Side-chain swaps in a nanobody modelled against RsfS

The target was the ribosomal silencing factor RsfS.

Target sequence: MSDAEKLKDAAVAALEDYKAEDIRVLDVRDLTDVTDYMIVSNGTSSLHTRAVARNMVDDLKKLGHRPLNEEGDGESNDWVLVDYGDVIVHVMMKEARDFYDLEKFWGEDMQQLVKAARESQ

Starting nanobody sequence, numbered sequentially along the chain: EVQLLESGGGLVQPGGSLRLSCAASGRTFGIISMAWFRQAPGKERELVSEINSGGITRYADSVKGRFTISRDNSKNTLYLQMNSLKPEDTAVYYCNALAIENPLQTDYWGQGTLVTVSS

Co-folded model of the target and the binder:
Amino acid sequence: MSDAEKLKDAAVAALEDYKAEDIRVLDVRDLTDVTDYMIVSNGTSSLHTRAVARNMVDDLKKLGHRPLNEEGDGESNDWVLVDYGDVIVHVMMKEARDFYDLEKFWGEDMQQLVKAARESQ
Amino acid sequence: EVQLLESGGGLVQPGGSLRLSCAASGRTFGIISMAWFRQAPGKERELVSEINSGGITRYADSVKGRFTISRDNSKNTLYLQMNSLKPEDTAVYYCNALAIENPLQTDYWGQGTLVTVSS
């Protein structure tokens, strides 16, 4: 199991422990060089969303994983992003998750663009 | 990377209409939504309306039924049609694009265009 897979599994476990909803893992290794996995989930409120992300970060720190960057933990943002390099974790309000639809963007839309680029070569 | 240029602001009477435009240029791949925000003097910037890459829209409660967000993909331009304007709509209106780059989310902002609703 790669270091990225271990980190992904640890992040999912933490998200589950703190009651993040509808946790989905996107394998993006064939779509981008930026990261290996993206994890998308939602909280039940703005406060819960931020708490889930913070608690996950604290738990993963105990396992030796520190984020490279964190975004979106302010009041005007209903979307928290935690960047571990090989794994990027999104914890969102349900409404924001549905609206931005990162699963479609990184799945279907990105796959179509990569396919089109390869066929034009 | 993304450049945003607003236009269409001005002075208008209560009950009047204005159409704001925002021309987007540069590297527009990865934009997952575009939006209008506004900031009145002494207040925090607030979301007015947003449109995602698939054309789904949302609106602040204070503007529902009066404002319509749209975009013209052929011109890479975002619009805000503002009808039944009220003095409380007076603000600087900003165009925003939310993009996923490197792998972080990045907000791009225009310089703003002033809308004044006054009798």

All structures and outcomes described here came from a predictive model, and binding was never measured.

The first candidate had tyrosine in place of Leu98, a residue of the binder's CDR3 loop that lay against target Trp79 and Tyr100. The calculation disfavored it, and the starting design remained the reference, the best design so far. The complex could not be modelled with confidence, so no contacts explained the result. The larger ring may have fitted poorly in the loop as it then stood.

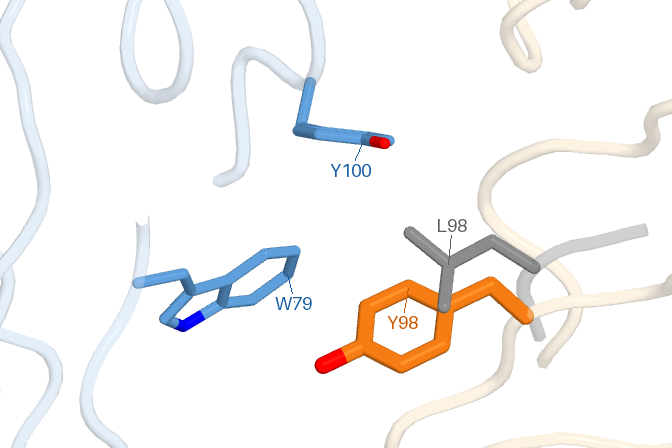
Tyrosine in place of binder Leu98 near target Trp79 and Tyr100, with the old side chain gray, the new one orange and target residues blue. Only one of the repeated predictions is pictured each time, with dashes for its possible hydrogen bonds; the discussion ignores those that don't recur across predictions.

Next came leucine in place of Ile32 in CDR1, where the isoleucine touched the target's aromatic Trp79, Tyr100 and Phe105. Computed binding was essentially unchanged, and the swap was not kept. Leucine held those partners and added target Leu102, while binder Leu98 lost contact with Trp79. The two isomers appeared to fill the space about equally well.

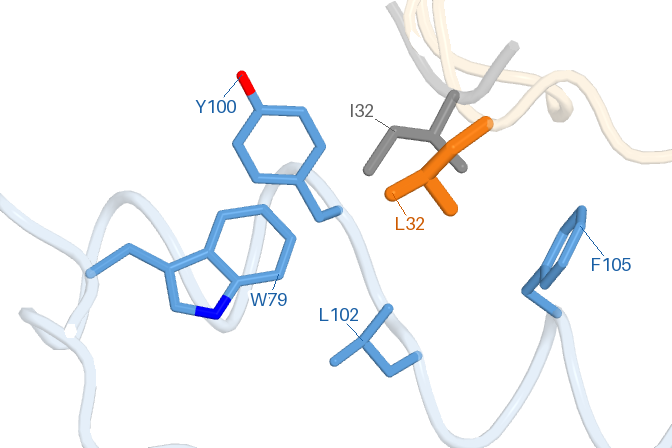
Leucine in place of binder Ile32, with target Trp79, Tyr100, Leu102 and Phe105.

Lysine was then tried in place of Ile51, a CDR2 residue that only grazed target Phe99. This candidate came out behind in the prediction and was dropped. Lysine made the same marginal contact, so the interface offered no explanation, although a charged side chain may have supported the nanobody's own fold less well.

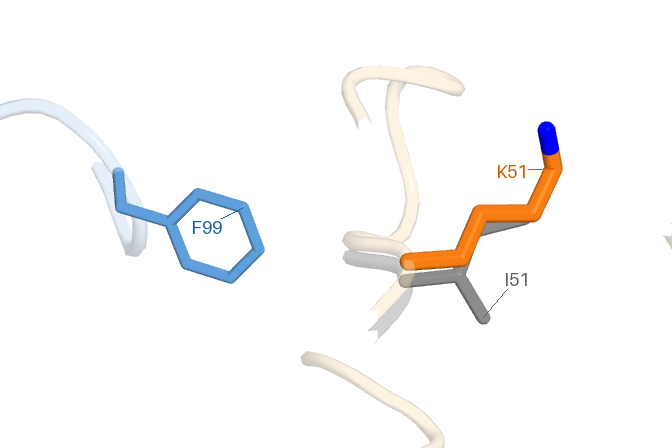
Lysine in place of binder Ile51, with target Phe99.

Another CDR2 candidate carried arginine in place of Ser53, which had no consistent contact with the target. Computed binding went up sharply, and this design became the reference. Arg53 lay against target Phe105 and formed a salt bridge with Asp109. Binder Phe29 also gained contact with Asp109, while binder Leu104 lost target Asn69 and Glu71. Arginine probably suited the site because its long side chain could cover an aromatic ring and bring a positive charge to an acid beyond the reach of serine.

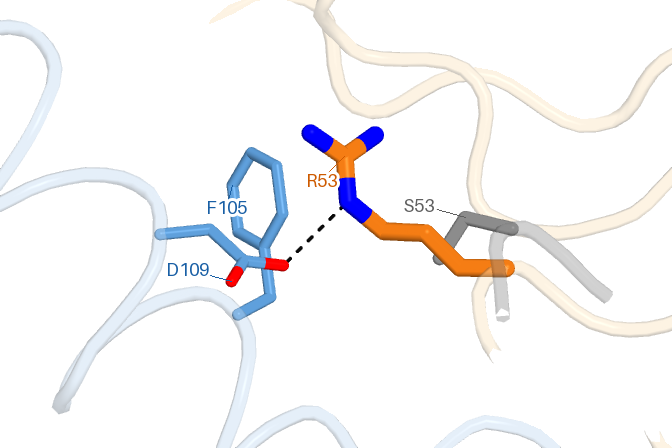
Arginine in place of binder Ser53, with target Phe105 and Asp109.

With Arg53 retained, tyrosine was introduced in place of Gln105 in CDR3, which rested on the target's strand residues Trp79 and Leu81. The swap was predicted to weaken binding and was set aside. Tyrosine kept both partners, reached target Glu71 and hydrogen-bonded to the backbone of Trp79. These added contacts did not account for the decline.

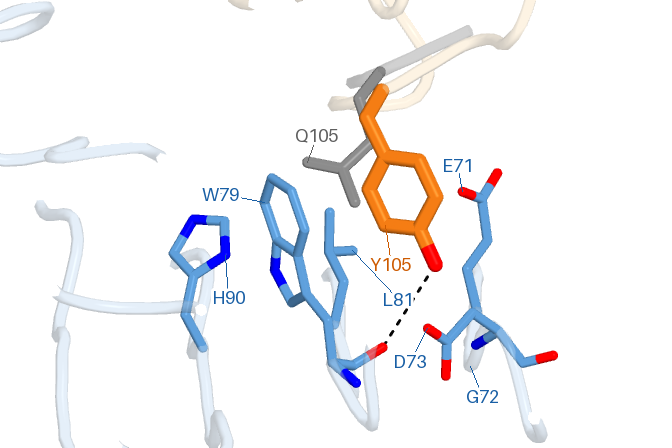
Tyrosine in place of binder Gln105, with target residues including Glu71, Trp79 and Leu81.

Glutamate in place of Gln105 put a negative charge on a side chain of similar shape at the same site, beside target Trp79 and Leu81. The prediction was about level, and the reference stood. Glutamate touched only Trp79, and binder Phe29 lost target Met110. The glutamine amide therefore seemed to contribute little.

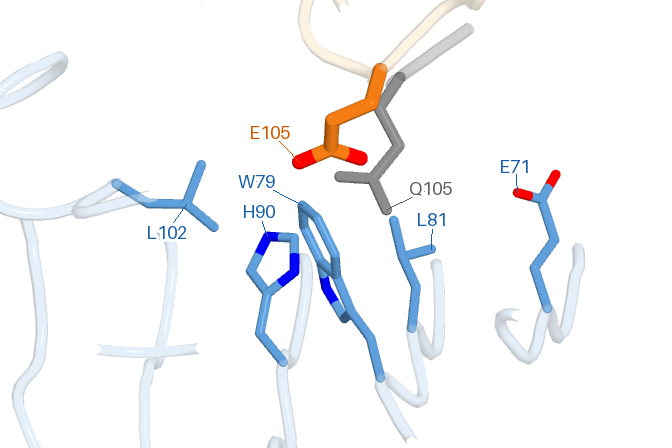
Glutamate in place of binder Gln105, with target Trp79, Leu81 and their neighbors.

The next candidate had glycine in place of Phe29, whose ring extended from CDR1 onto the target's helical residues Phe105, Asp109, Met110 and Leu113. Computed binding went down, so phenylalanine stayed. Glycine made only faint contact with Phe105 and Leu113, and probably left this largely hydrophobic patch uncovered.

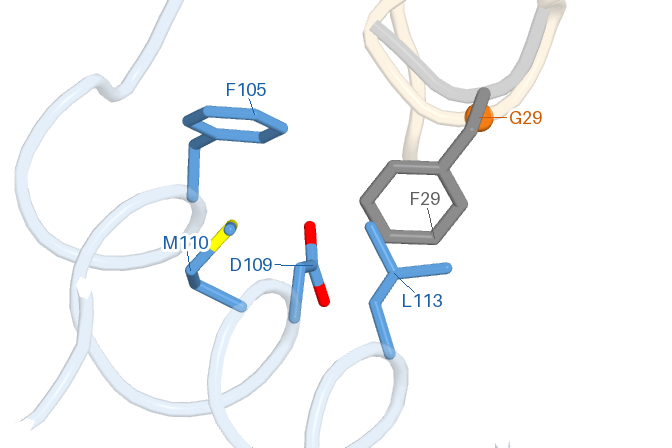
Glycine in place of binder Phe29, with target Phe105, Asp109, Met110 and Leu113.

A combined candidate carried methionine in place of Phe29, threonine in place of Ser33, aspartate in place of Leu98 and methionine in place of Gln105. In CDR1, Phe29 had covered the helical patch and Ser33 had touched target Tyr100. In CDR3, Leu98 had met target Trp79 and Tyr100, and Gln105 had met Trp79 and Leu81. The calculation strongly disfavored the set, which was discarded. No reliable binding arrangement emerged. Burying an aspartate against aromatic rings was a plausible cost, but no single swap could be blamed.

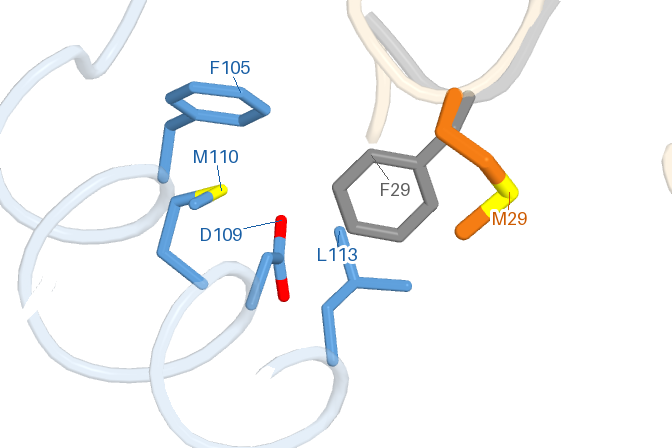
Methionine in place of binder Phe29, with target Phe105, Asp109, Met110 and Leu113.

A further combination altered CDR3 alone, with tyrosine in place of each of Leu98, Leu104 and Gln105, and glycine in place of Asn102. Leu98 had touched target Trp79 and Tyr100, Leu104 had touched Leu81 and Asp83, and Gln105 had touched Trp79 and Leu81. Asn102 had hydrogen-bonded to target Thr32 and rested on Val34. The candidate came out ahead in the prediction and became the reference, with all four swaps carried forward.

Binder Tyr98 now touched only target Trp79, and Gly102 scarcely reached Val34. Tyr104 spread over target Asn69, Glu71, Leu81 and Asp83, hydrogen-bonding to Asp83. Tyr105 lay against target Trp79, Leu81, His90 and Leu102 and hydrogen-bonded to Trp106. Tyrosine, with its broad ring and polar hydroxyl, plausibly suited this mixed surface. Because Tyr98 and Tyr105 had each been disfavored singly, their effects may have depended on their neighbors, perhaps through a loop made more flexible by glycine. The individual contributions were not separated.

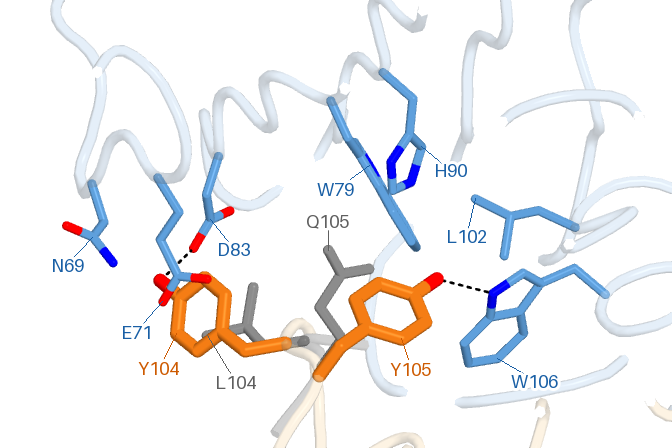
Tyrosines in place of binder Leu104 and Gln105, with target Asn69, Glu71, Trp79, Asp83, His90, Leu102 and Trp106.

That reference then received phenylalanine in place of Ile32, leucine in place of Arg58, valine in place of Tyr98 and arginine in place of Tyr104. Ile32 had touched target Trp79, Tyr100 and Phe105. Arg58, in CDR2, had rested on target Phe99, with a salt bridge to Glu95 and a hydrogen bond to Tyr100. Tyr98 had met Trp79, and Tyr104 had covered the strand surface around Asp83. Computed binding fell steeply, and none of the swaps was kept. The model could not place the binder with confidence. Changes of size or charge in all three loops may have disrupted the fit, but the cause was not isolated.

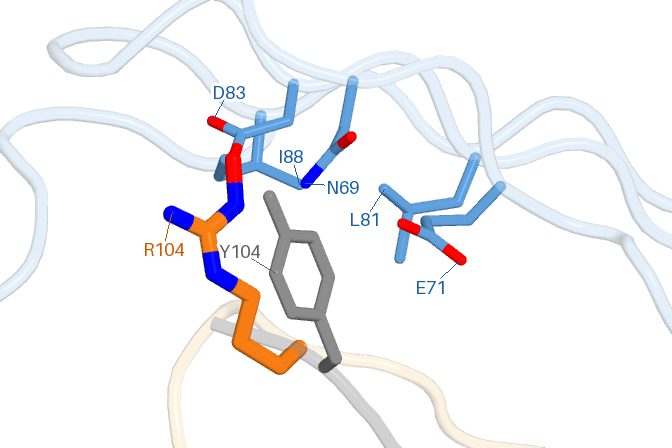
Arginine in place of binder Tyr104, with target Asn69, Glu71, Leu81, Asp83 and Ile88.

Tryptophan was next placed in CDR1 in place of Gly30, which only brushed target Phe105. The swap was predicted to boost binding and was adopted into the reference. Trp30 lay against target Phe105, Trp106 and Met110. The large indole probably covered hydrophobic surface that glycine had left open, extending the patch held by binder Phe29.

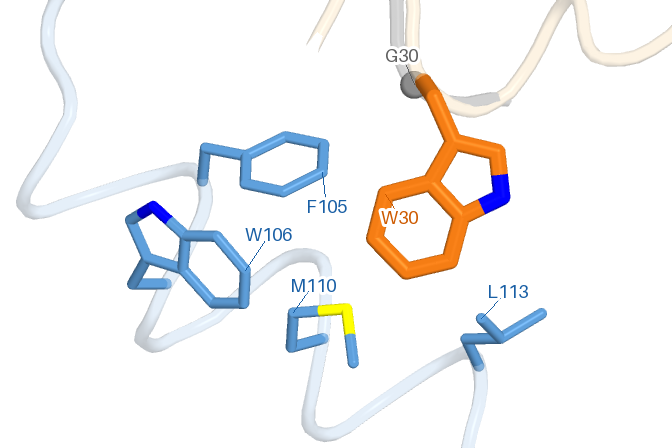
Tryptophan in place of binder Gly30, with target Phe105, Trp106, Met110 and Leu113.

The following candidate had proline in place of Arg58, whose contact in this reference was with target Phe99. It came out far behind in the prediction, and arginine was retained. No dependable model of the complex was obtained. Proline restricts the backbone and lacks an amide hydrogen, so it may have distorted the end of CDR2 as well as removing the long side chain.

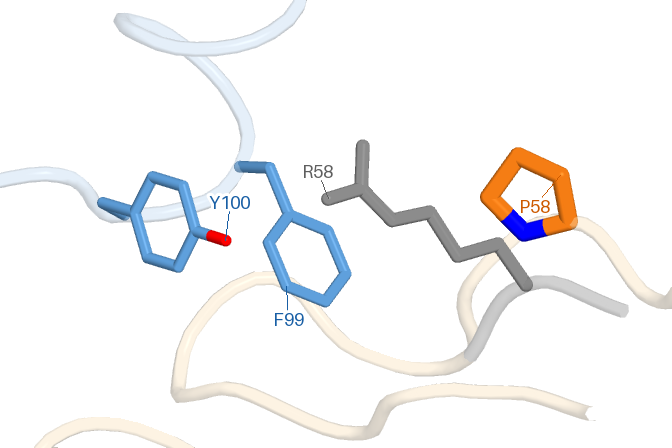
Proline in place of binder Arg58, laid onto the reference pose, with target Phe99 and Tyr100.

Another set combined valine in place of Ile32, serine in place of Glu50, asparagine in place of Tyr98 and arginine in place of Gly102. Ile32 had touched target Trp79 and Tyr100, while Glu50, in CDR2, had rested on Phe99 and hydrogen-bonded to Tyr100. Tyr98 had met Trp79, and Gly102 had grazed Val34. The set was predicted to diminish binding greatly and was dropped. The binder's position was too uncertain to assign contacts. Smaller side chains against the aromatic cluster, or lost flexibility at binder position 102, could each have contributed.

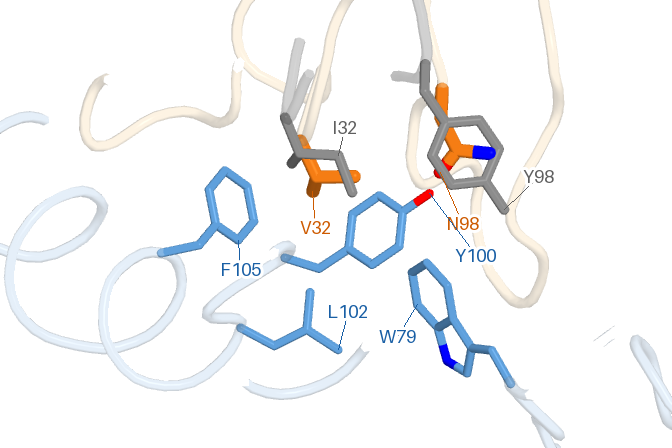
Valine in place of binder Ile32 and asparagine in place of Tyr98, with target Trp79, Tyr100, Leu102 and Phe105.

Methionine was then tried in place of Ile100, a CDR3 residue seated against target Phe105 and Trp106. The calculation disfavored it, leaving the reference unchanged. Methionine kept only Trp106, and that tryptophan lost both its contact with binder Trp30 and its hydrogen bond with binder Tyr105. The stiffer, branched isoleucine may have helped hold these neighbors in position.

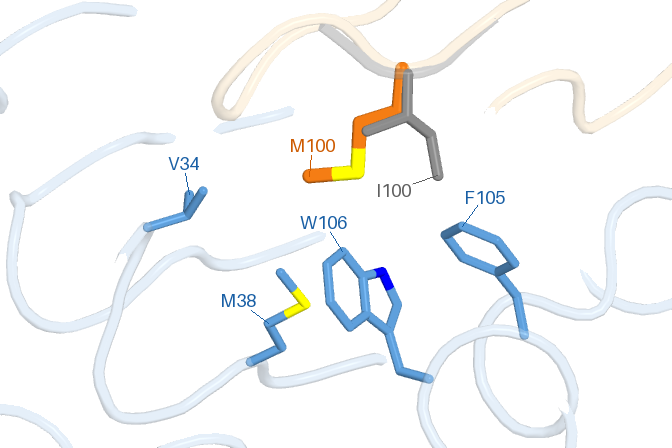
Methionine in place of binder Ile100, with target Val34, Met38, Phe105 and Trp106.

In CDR1, aspartate was introduced in place of Phe29, which still covered target Phe105, Asp109, Met110 and Leu113. Computed binding went down, and the swap was not kept. Aspartate touched only Leu113, and binder Trp30 lost target Trp106. As with glycine, loss of the ring was the likely cause, possibly compounded here by repulsion from target Asp109.

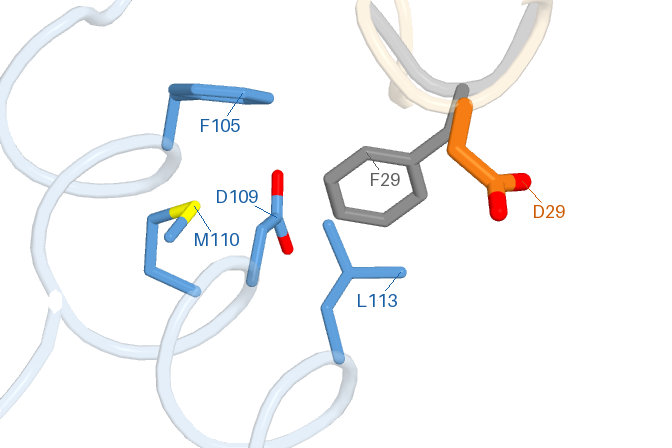
Aspartate in place of binder Phe29, with target Phe105, Asp109, Met110 and Leu113.

The same loop next received tyrosine in place of Ile32, which sat against target Trp79 and Tyr100. This was predicted to weaken binding severely, and isoleucine stayed. The calculation produced no trustworthy placement of the binder. Since leucine had been tolerated earlier, the site probably had room for an aliphatic side chain but not for a bulky ring with a polar tip.

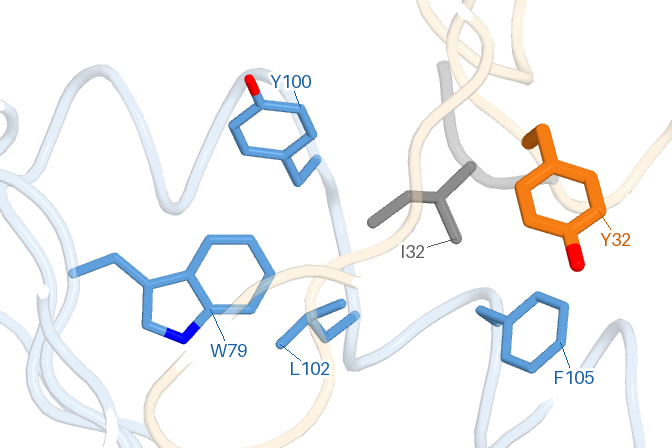
Tyrosine in place of binder Ile32, laid onto the reference pose, with target Trp79, Tyr100, Leu102 and Phe105.

Asparagine was tried in place of Glu50, the CDR2 residue that touched target Phe99 and hydrogen-bonded to Tyr100. Computed binding hardly moved, and the reference was retained. Asparagine kept the Phe99 contact without the hydrogen bond, while binder Ser33 gained contact with Phe99. The bond was apparently either dispensable or offset by the added packing.

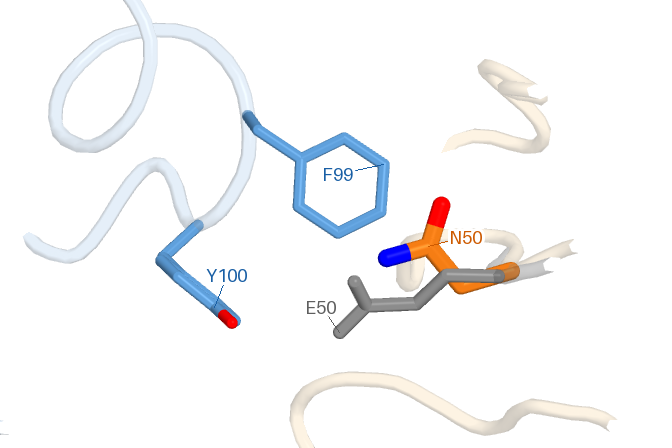
Asparagine in place of binder Glu50, with target Phe99 and Tyr100.

The best design overall differed from the start by Trp30, Arg53, Tyr98, Gly102, Tyr104 and Tyr105. It came out far ahead of the starting nanobody in the prediction, and its interface was modelled with confidence.

Final sequence: EVQLLESGGGLVQPGGSLRLSCAASGRTFWIISMAWFRQAPGKERELVSEINRGGITRYADSVKGRFTISRDNSKNTLYLQMNSLKPEDTAVYYCNAYAIEGPYYTDYWGQGTLVTVSS

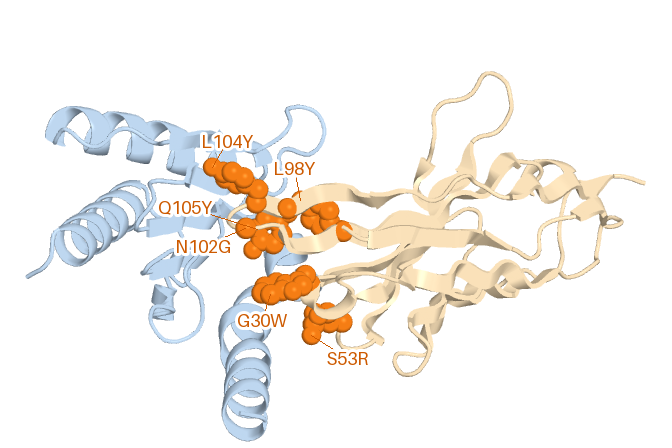
The whole final complex, with the target pale blue, the binder pale orange and the side chains that differ from the start as orange spheres.

Taken together, the predictions favored a binder that covered the aromatic and hydrophobic surface of RsfS and supplied polar partners for nearby acids. Against the target's helical patch from Phe105 to Leu113, they favored large rings at binder positions 29 and 30, branched isoleucine at 100, and arginine at 53 to pair with target Asp109, the largest predicted gain from a single swap. Target Trp79 and Tyr100 were best met by a medium aliphatic side chain at binder position 32. Around target Phe99 and Tyr100, the binder retained Ser33, Glu50, Asn52 and Arg58, with asparagine tolerated at 50. On the target's strands, tyrosines at binder positions 98, 104 and 105 were favored as a group with glycine at 102. The predictions argued against glycine or aspartate at binder position 29, tyrosine at 32, lysine at 51, proline at 58, methionine at 100, and tyrosine at 98 or 105 without the accompanying CDR3 swaps.